# Nanobody edits against a PTS EIIA type-4 domain

The target is a PTS EIIA type-4 domain-containing protein from Lactobacillaceae, and the binder is a 113-residue nanobody. All structures and binding outcomes here are computed, not measured.

Target sequence: MIGIIITGHGHFATGIQSTIKLLSGDQDKLIAIDFEEGMTADQLQERFKTAVSDLGEITGLAFFTDIPGGTPFNQAVMYKTAHDAVTVLSGTNVSMIMEVLFQRELNVDQFEQAAITAGQSGVVAFKQTERQTPDDDEDGI

Starting nanobody: DVQLQASGGGSVQAGGSLRLSCVASQNVSSFLTVGWYRQVPGSQRERVALIYGDRILYAGSVEGRFTISRDNAKNSIYLQMNNLKPEDSAVYYCRALLNEVYWGQGTQVTVSS

Predicted starting complex, target first:
Amino acid sequence: MIGIIITGHGHFATGIQSTIKLLSGDQDKLIAIDFEEGMTADQLQERFKTAVSDLGEITGLAFFTDIPGGTPFNQAVMYKTAHDAVTVLSGTNVSMIMEVLFQRELNVDQFEQAAITAGQSGVVAFKQTERQTPDDDEDGI
Amino acid sequence: DVQLQASGGGSVQAGGSLRLSCVASQNVSSFLTVGWYRQVPGSQRERVALIYGDRILYAGSVEGRFTISRDNAKNSIYLQMNNLKPEDSAVYYCRALLNEVYWGQGTQVTVSS
């Protein structure tokens, strides 16, 4: 299955992980790594290496990051340039991960596309309905 | 406190069908997620199917064969299982999330080859 690393600034990664656990239960081969204030890029890279080891046998690796061009994203891209079957995603939301938790047998390119599509579909705004019809109030308001 | 009662398990030959039911003690429309999980003795529970908002999600091993649904009028969650295989044999548990996680007691499904 594809291994998952969630990483981002502050408590983004552990916050997302806690929501996923609540919504769907425990997740195999999924690790959250927070990039907290005071941490260096080198320290984050060492945490990525440890996490990849802890994931065990995986058919591919997906990084879910908070912000394009941030340190978590850049370190994930550096990892991708050195390894096969790696995808780096950014702008991560709950819908993105929830969808692909059930699709971890895909190849990384298919997994990446499914995640992007799901993430975009999860970004919505509430729409108000038009004024109610007169039959909703028989008293003739 | 939410109570979930699972039923509908039984023994069936490979290729057969079963429908599992999970009756909740309160409105299933208020649940944030509803799902079915299964467990083989000595293994951890695995996620089979989940309703999350408007999304319906299936494990790859059951996709196209199983259908999860919700009936708000009967406060019930269903799992229609078609083309059953021996590897589908397990205890099946319904799970619901409202303000916290609730589990049903489980129902045994046995598929003979």

Numbering runs sequentially along each chain, not by an antibody scheme. The site has two neighboring parts. Target Leu22, Leu23 and Ser24 offer backbone hydrogen bonds to binder Thr33, Tyr37 and Arg95, and the leucines meet binder Leu32, Tyr52 and Leu97. Target Met98, Glu99 and Phe102 face CDR2, including Leu50, Tyr52, Arg55 and Leu57.

Each mutant is compared with the parent, the best design so far, which stays in place unless a mutant improves on it.

Mutant 1. Should L57R and R95I be adopted, the target is predicted to be held far more weakly. In the parent, Arg95 in CDR3 hydrogen-bonds to the backbone of target Leu22 and Leu23, which isoleucine's side chain cannot do. Arg57 also puts a charge where leucine rests on target Glu99 and Phe102. No reliable pose emerges, so these explanations are inferences.

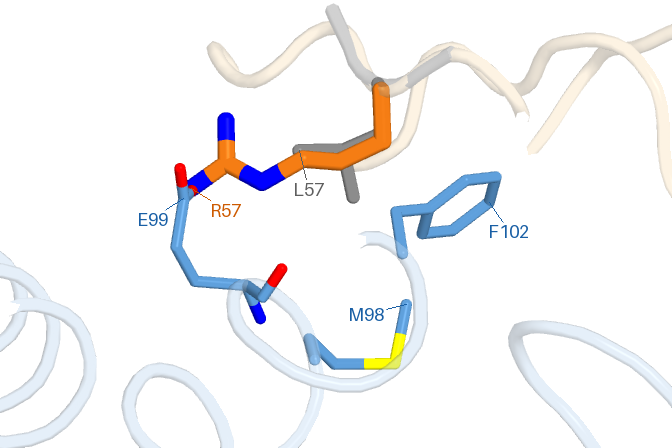
L57R near target Met98, Glu99 and Phe102, overlaid on the parent's pose, with the old side chain gray, the new one orange and target residues blue. Only one of the repeated predictions is pictured each time, with dashes for its possible hydrogen bonds; a bond that most other predictions lack is treated as absent in the text.

Mutant 2. For T33D with Y52D, the predicted effect on binding is strongly unfavorable. Thr33 in CDR1 bonds to the backbone of target Leu23, while Tyr52 covers target Leu23 and Met98. The mutant's placement is uncertain, but two carboxylates probably suit this greasy surface poorly.

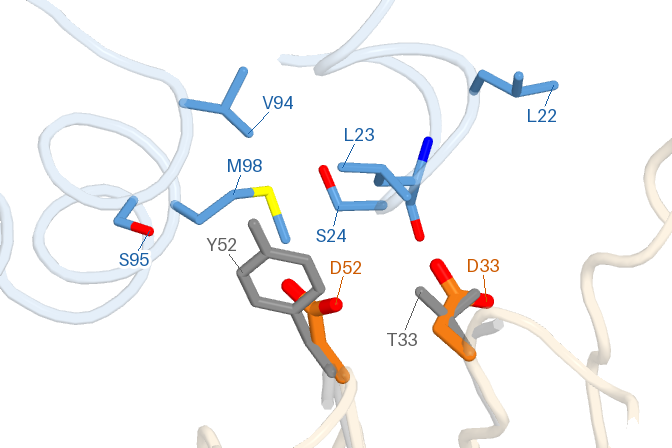
T33D and Y52D near target Leu23 and Met98, overlaid on the parent's pose.

Mutant 3. In silico, the predicted affinity of the R95S, V101G mutant declines sharply. Serine is probably too short to reach the backbone that Arg95 binds, and glycine removes a CDR3 side chain that grazes target Leu22. The model finds no dependable arrangement.

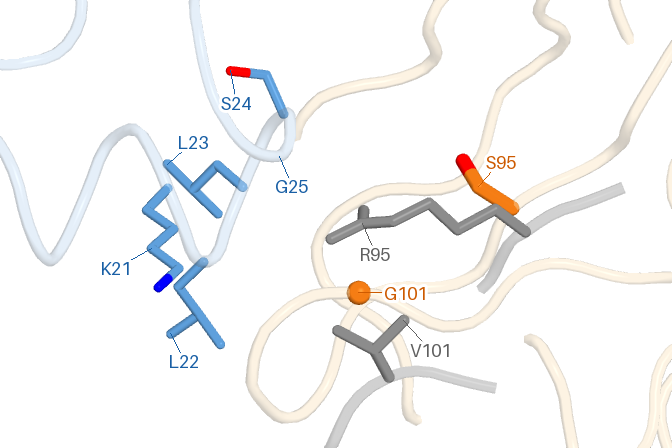
R95S and V101G beside target Lys21 through Gly25.

Mutant 4. In the simulated complex, the Y52F, R55S mutant is predicted to bind less favorably than the parent. Phenylalanine keeps the ring but drops the hydroxyl, and serine cannot form Arg55's salt bridge to target Glu99. The missing charge is a plausible cause, though the pose is unresolved.

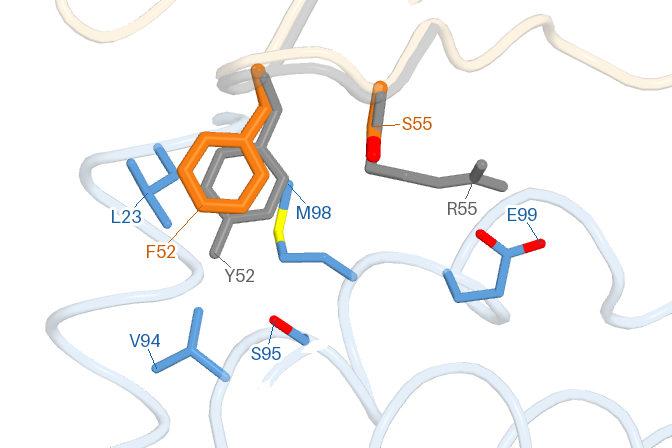
Y52F and R55S near target Leu23, Met98 and Glu99.

Mutant 5. The modeled complex suggests that T33E with V101F greatly loosens binding. Glutamate may place a long, charged side chain against target Leu23, where threonine fits, and phenylalanine adds bulk near target Leu22. Without a trustworthy pose, either could be responsible.

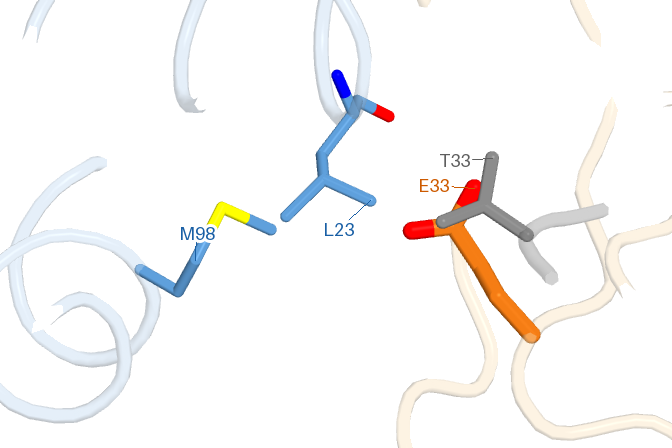
T33E beside target Leu23 and Met98.

Mutant 6. Once L57P and L97F are introduced, the predicted interaction weakens. Proline may distort CDR2 next to target Phe102, and a ring may fit poorly where binder Leu97 meets target Leu22 and Leu23. The new contacts cannot be established.

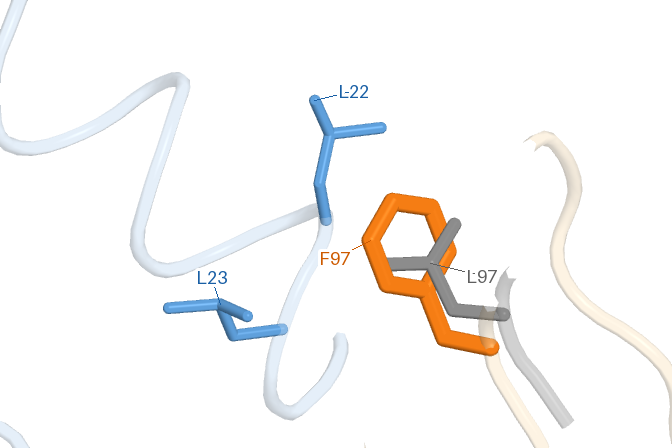
L97F beside target Leu22 and Leu23.

Mutant 7. Should Y52T and R55G be adopted, the target is expected to be held much more weakly. The edits remove both the ring over target Leu23 and Met98 and the charge paired with target Glu99. CDR2 presumably has too little left to grip with, and no clear binding mode appears.

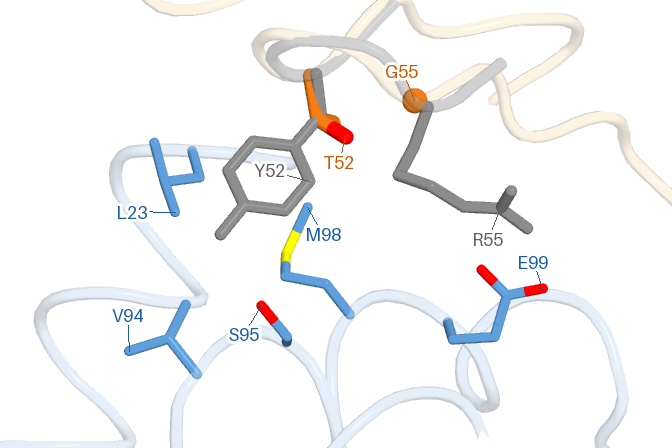
Y52T and R55G near target Leu23, Met98 and Glu99, overlaid on the parent's pose.

Mutant 8. For Y52D with L57G, the computed effect is highly unfavorable. Aspartate and glycine give up the nonpolar surface that Tyr52 and Leu57 present to target Met98 and Phe102. That loss may explain why the binder is not placed with any certainty.

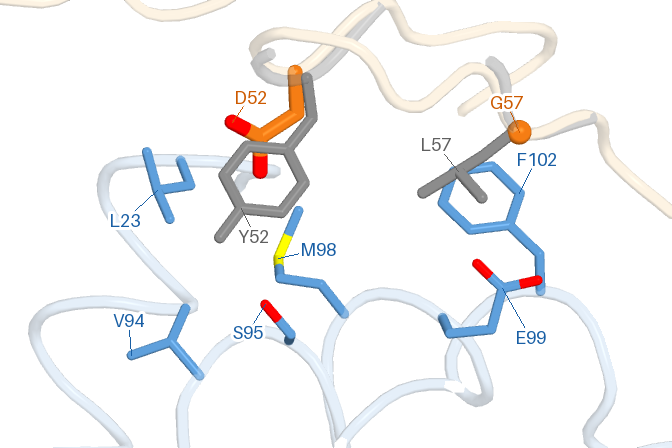
Y52D and L57G near target Met98, Glu99 and Phe102, overlaid on the parent's pose.

Mutant 9. In silico, the G53R, L57Q mutant's computed affinity falls below the parent's. Arg53 brushes target Ser95, where glycine has no stable contact. Gln57 keeps target Phe102 and bonds to the backbone of target Leu101, but leaves Glu99. Binder Arg55 gains contact with Phe102, while framework Arg47 loses target Ser24 and Phe102. The new hydrogen bond apparently does not repay the lost packing.

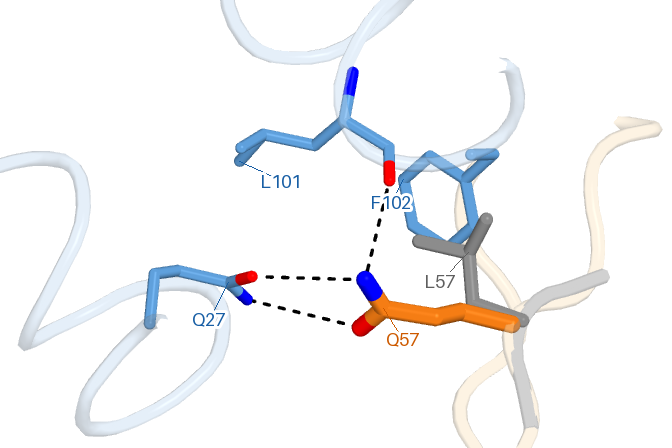
L57Q near target Gln27, Leu101 and Phe102, with the parent overlaid on the new pose.

Mutant 10. In simulation, the L57F, L97S mutant is predicted to bind more favorably than the parent. Phe57 keeps leucine's contacts with target Glu99 and Phe102, and its ring probably suits that aromatic neighbor. Ser97 stays against target Leu22 but releases Leu23, perhaps easing crowding. Their separate contributions are unknown, and both pass into the new parent.

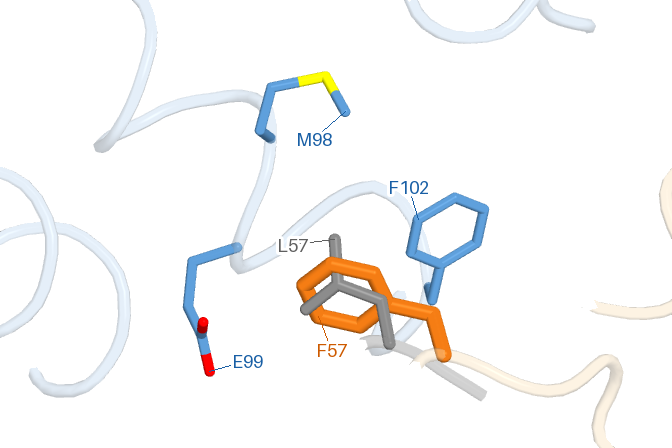
L57F beside target Met98, Glu99 and Phe102.

Mutant 11. Modeling suggests that R95F with V101W loosens binding drastically. In this parent, Arg95 bonds to the backbone of target Lys21, Leu22 and Leu23, and Val101 lies against Leu22. Phenylalanine cannot supply those bonds, and tryptophan may be too large. The mutant has no well-defined pose.

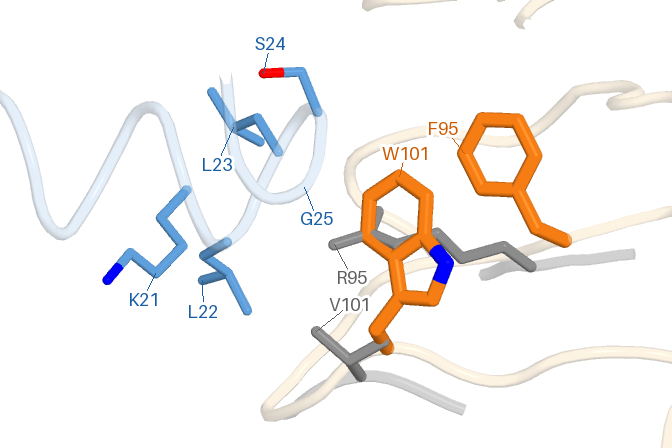
R95F and V101W beside target Lys21 through Gly25.

Mutant 12. Once L50F and R95V are introduced, the predicted interaction weakens severely. Leu50 sits against target Ser24 and Phe102, where a ring might not fit. However, valine again removes Arg95's hydrogen bonds, which could be explanation enough. The model cannot settle on a placement.

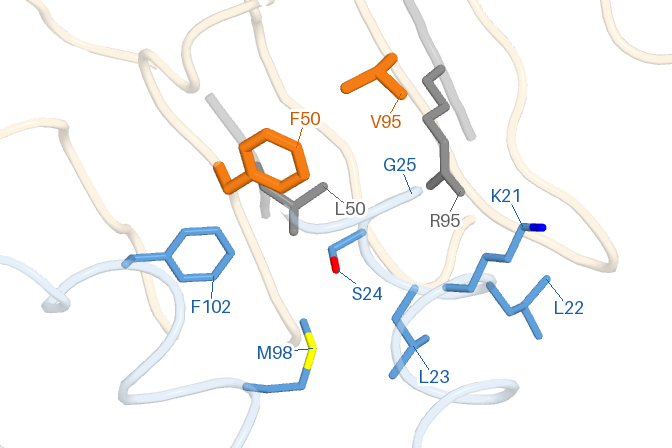
L50F and R95V near target Leu23, Ser24 and Phe102.

Mutant 13. Should Y52W and N99K be adopted, the target is predicted to be held more tightly. Trp52 keeps target Leu23 and Met98 and extends to Val94 and Ser95, so the larger ring likely covers this patch better. Binder Lys99, like the asparagine before it, only skims target Leu22. Binder Arg47 also gains a hydrogen bond to target Ser24. This mutant becomes the parent.

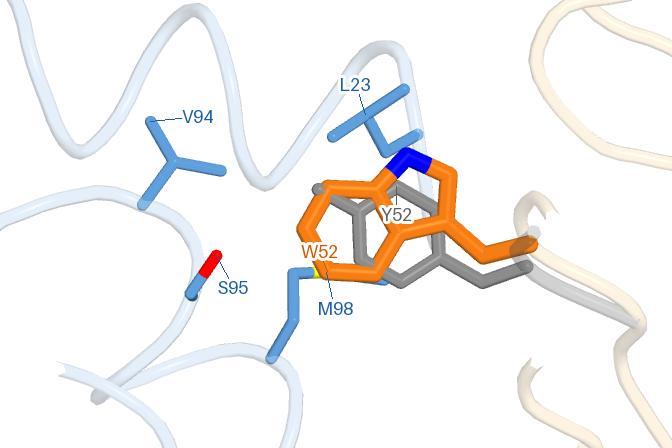
Y52W against target Leu23, Val94, Ser95 and Met98.

Mutant 14. For W52Y with F57Q, the predicted effect is very unfavorable. Tyr52 gives up target Val94 and Ser95. Gln57 retains only target Phe102, whereas this parent's Phe57 also reaches Met98 and Glu99. The shrinking footprint supports a role for the two large rings, without separating them.

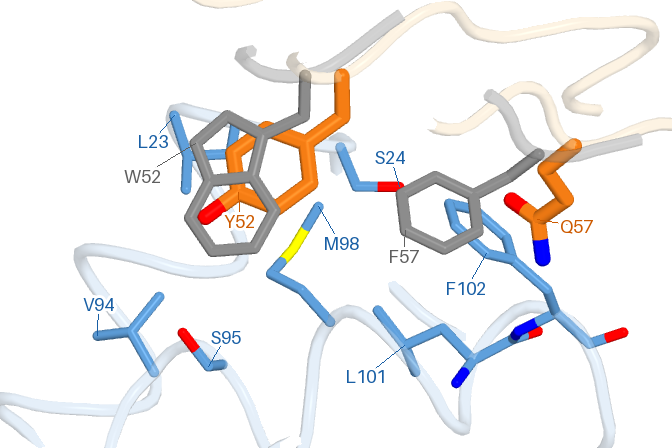
W52Y and F57Q near target Leu23, Val94, Met98 and Phe102.

Mutant 15. In silico, the R55N, Y58V mutant's predicted affinity declines. Short, neutral Asn55 loses the salt bridge to target Glu99 and finds no lasting replacement. Position 58 has only marginal contact with target Phe102 before and after, so the salt bridge is the likelier cause.

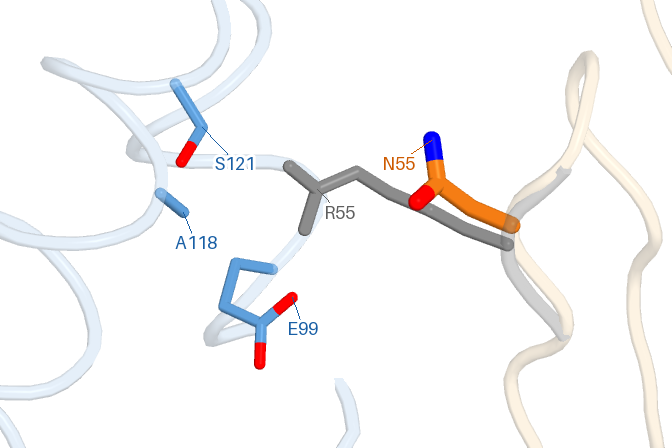
R55N near target Glu99, Ala118 and Ser121.

Mutant 16. In the simulated complex, the G53R, E100R mutant is expected to bind more favorably than the parent. Arg53 just reaches target Ser95, and Arg100 grazes target Leu22 as glutamate does. Binder Arg47 loses its contacts with target Ser24 and Gln27. The contacts do not explain the gain. Added positive charge may help, although G53R also appears in mutant 9, which fares worse. Both edits are carried forward.

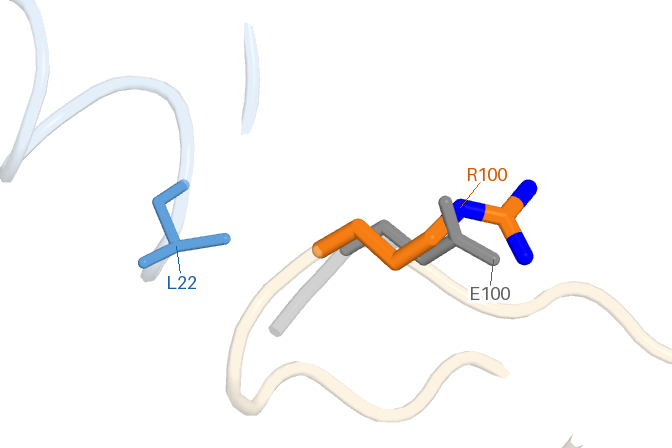
E100R beside target Leu22.

Mutant 17. The modeled complex suggests that S97Y with R100V loosens binding considerably. Tyr97 touches target Leu23 as well as Leu22, while Val100 loses contact. Binder Trp52 shifts from target Val94 to Ser95, Arg95 stops resting on target Ser24, and Arg47 bonds to the backbone of target Asp26. Bulk at position 97 may be nudging the interface out of place.

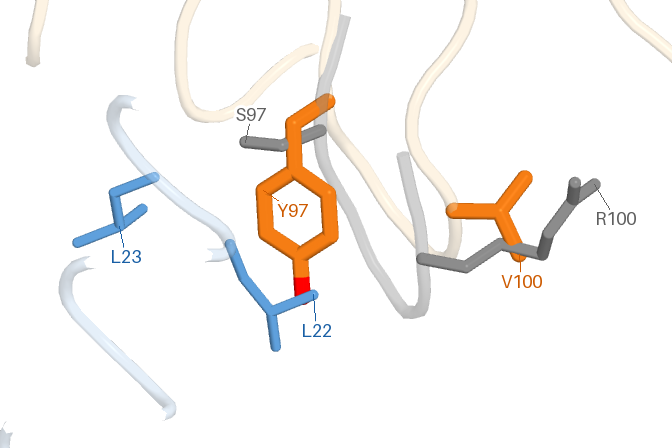
S97Y and R100V beside target Leu22 and Leu23.

Mutant 18. Once S97V and L98F are introduced, the predicted interaction weakens markedly. Val97 adds contact with target Leu23, and binder Phe98 loses leucine's light touch on target Leu22. These small changes do not readily explain so large a drop, though a bigger residue at 97 again accompanies a loss.

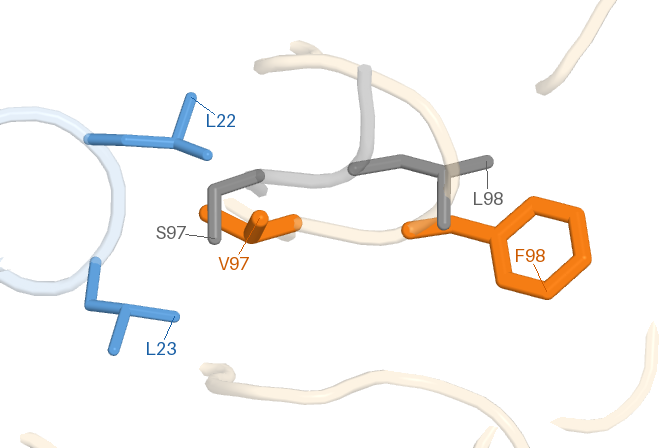
S97V and L98F beside target Leu22 and Leu23.

The best design overall is mutant 16, carrying Y52W, G53R, L57F, L97S, N99K and E100R. Its predicted binding is far better than the starting nanobody's, and its interface is modeled with confidence.

Final sequence: DVQLQASGGGSVQAGGSLRLSCVASQNVSSFLTVGWYRQVPGSQRERVALIWRDRIFYAGSVEGRFTISRDNAKNSIYLQMNNLKPEDSAVYYCRASLKRVYWGQGTQVTVSS

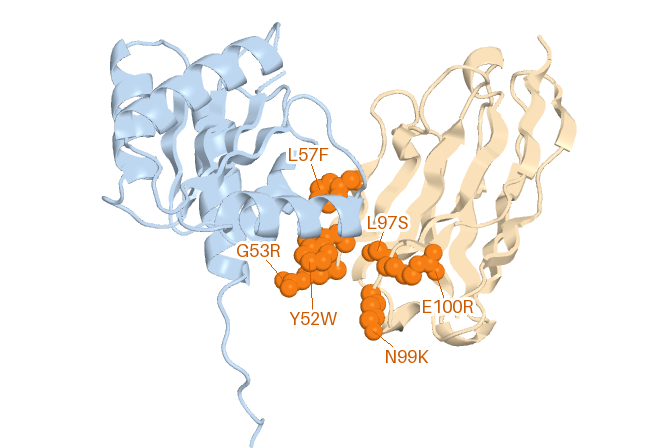
The final complex, with the target pale blue, the binder pale orange and side chains that differ from the start as orange spheres.

The predictions favor a binder that hydrogen-bonds to the target backbone from Lys21 to Ser24 and covers the hydrophobic surface beside it. Because every mutant pairs two edits, preferences at single positions remain inferences.

Binder Arg95, Thr33 and Tyr37 supply the backbone bonds, and every mutant replacing Arg95 or Thr33 fares far worse. Large aromatics are favored in CDR2, with Trp52 over target Leu23, Val94 and Met98, and Phe57 against target Phe102. Binder Leu32 and Leu50 add nonpolar packing, and a long, positive side chain at 55 pairs with target Glu99. Near target Leu22, the predictions favor a small serine at binder position 97 and retaining Val101. Basic residues at binder positions 53, 99 and 100 accompany gains but barely contact the target.

The changes to avoid are acids at 33 or 52, small or polar replacements at 52 and 57, extra bulk at 97, and losing the arginine at 55 or 95.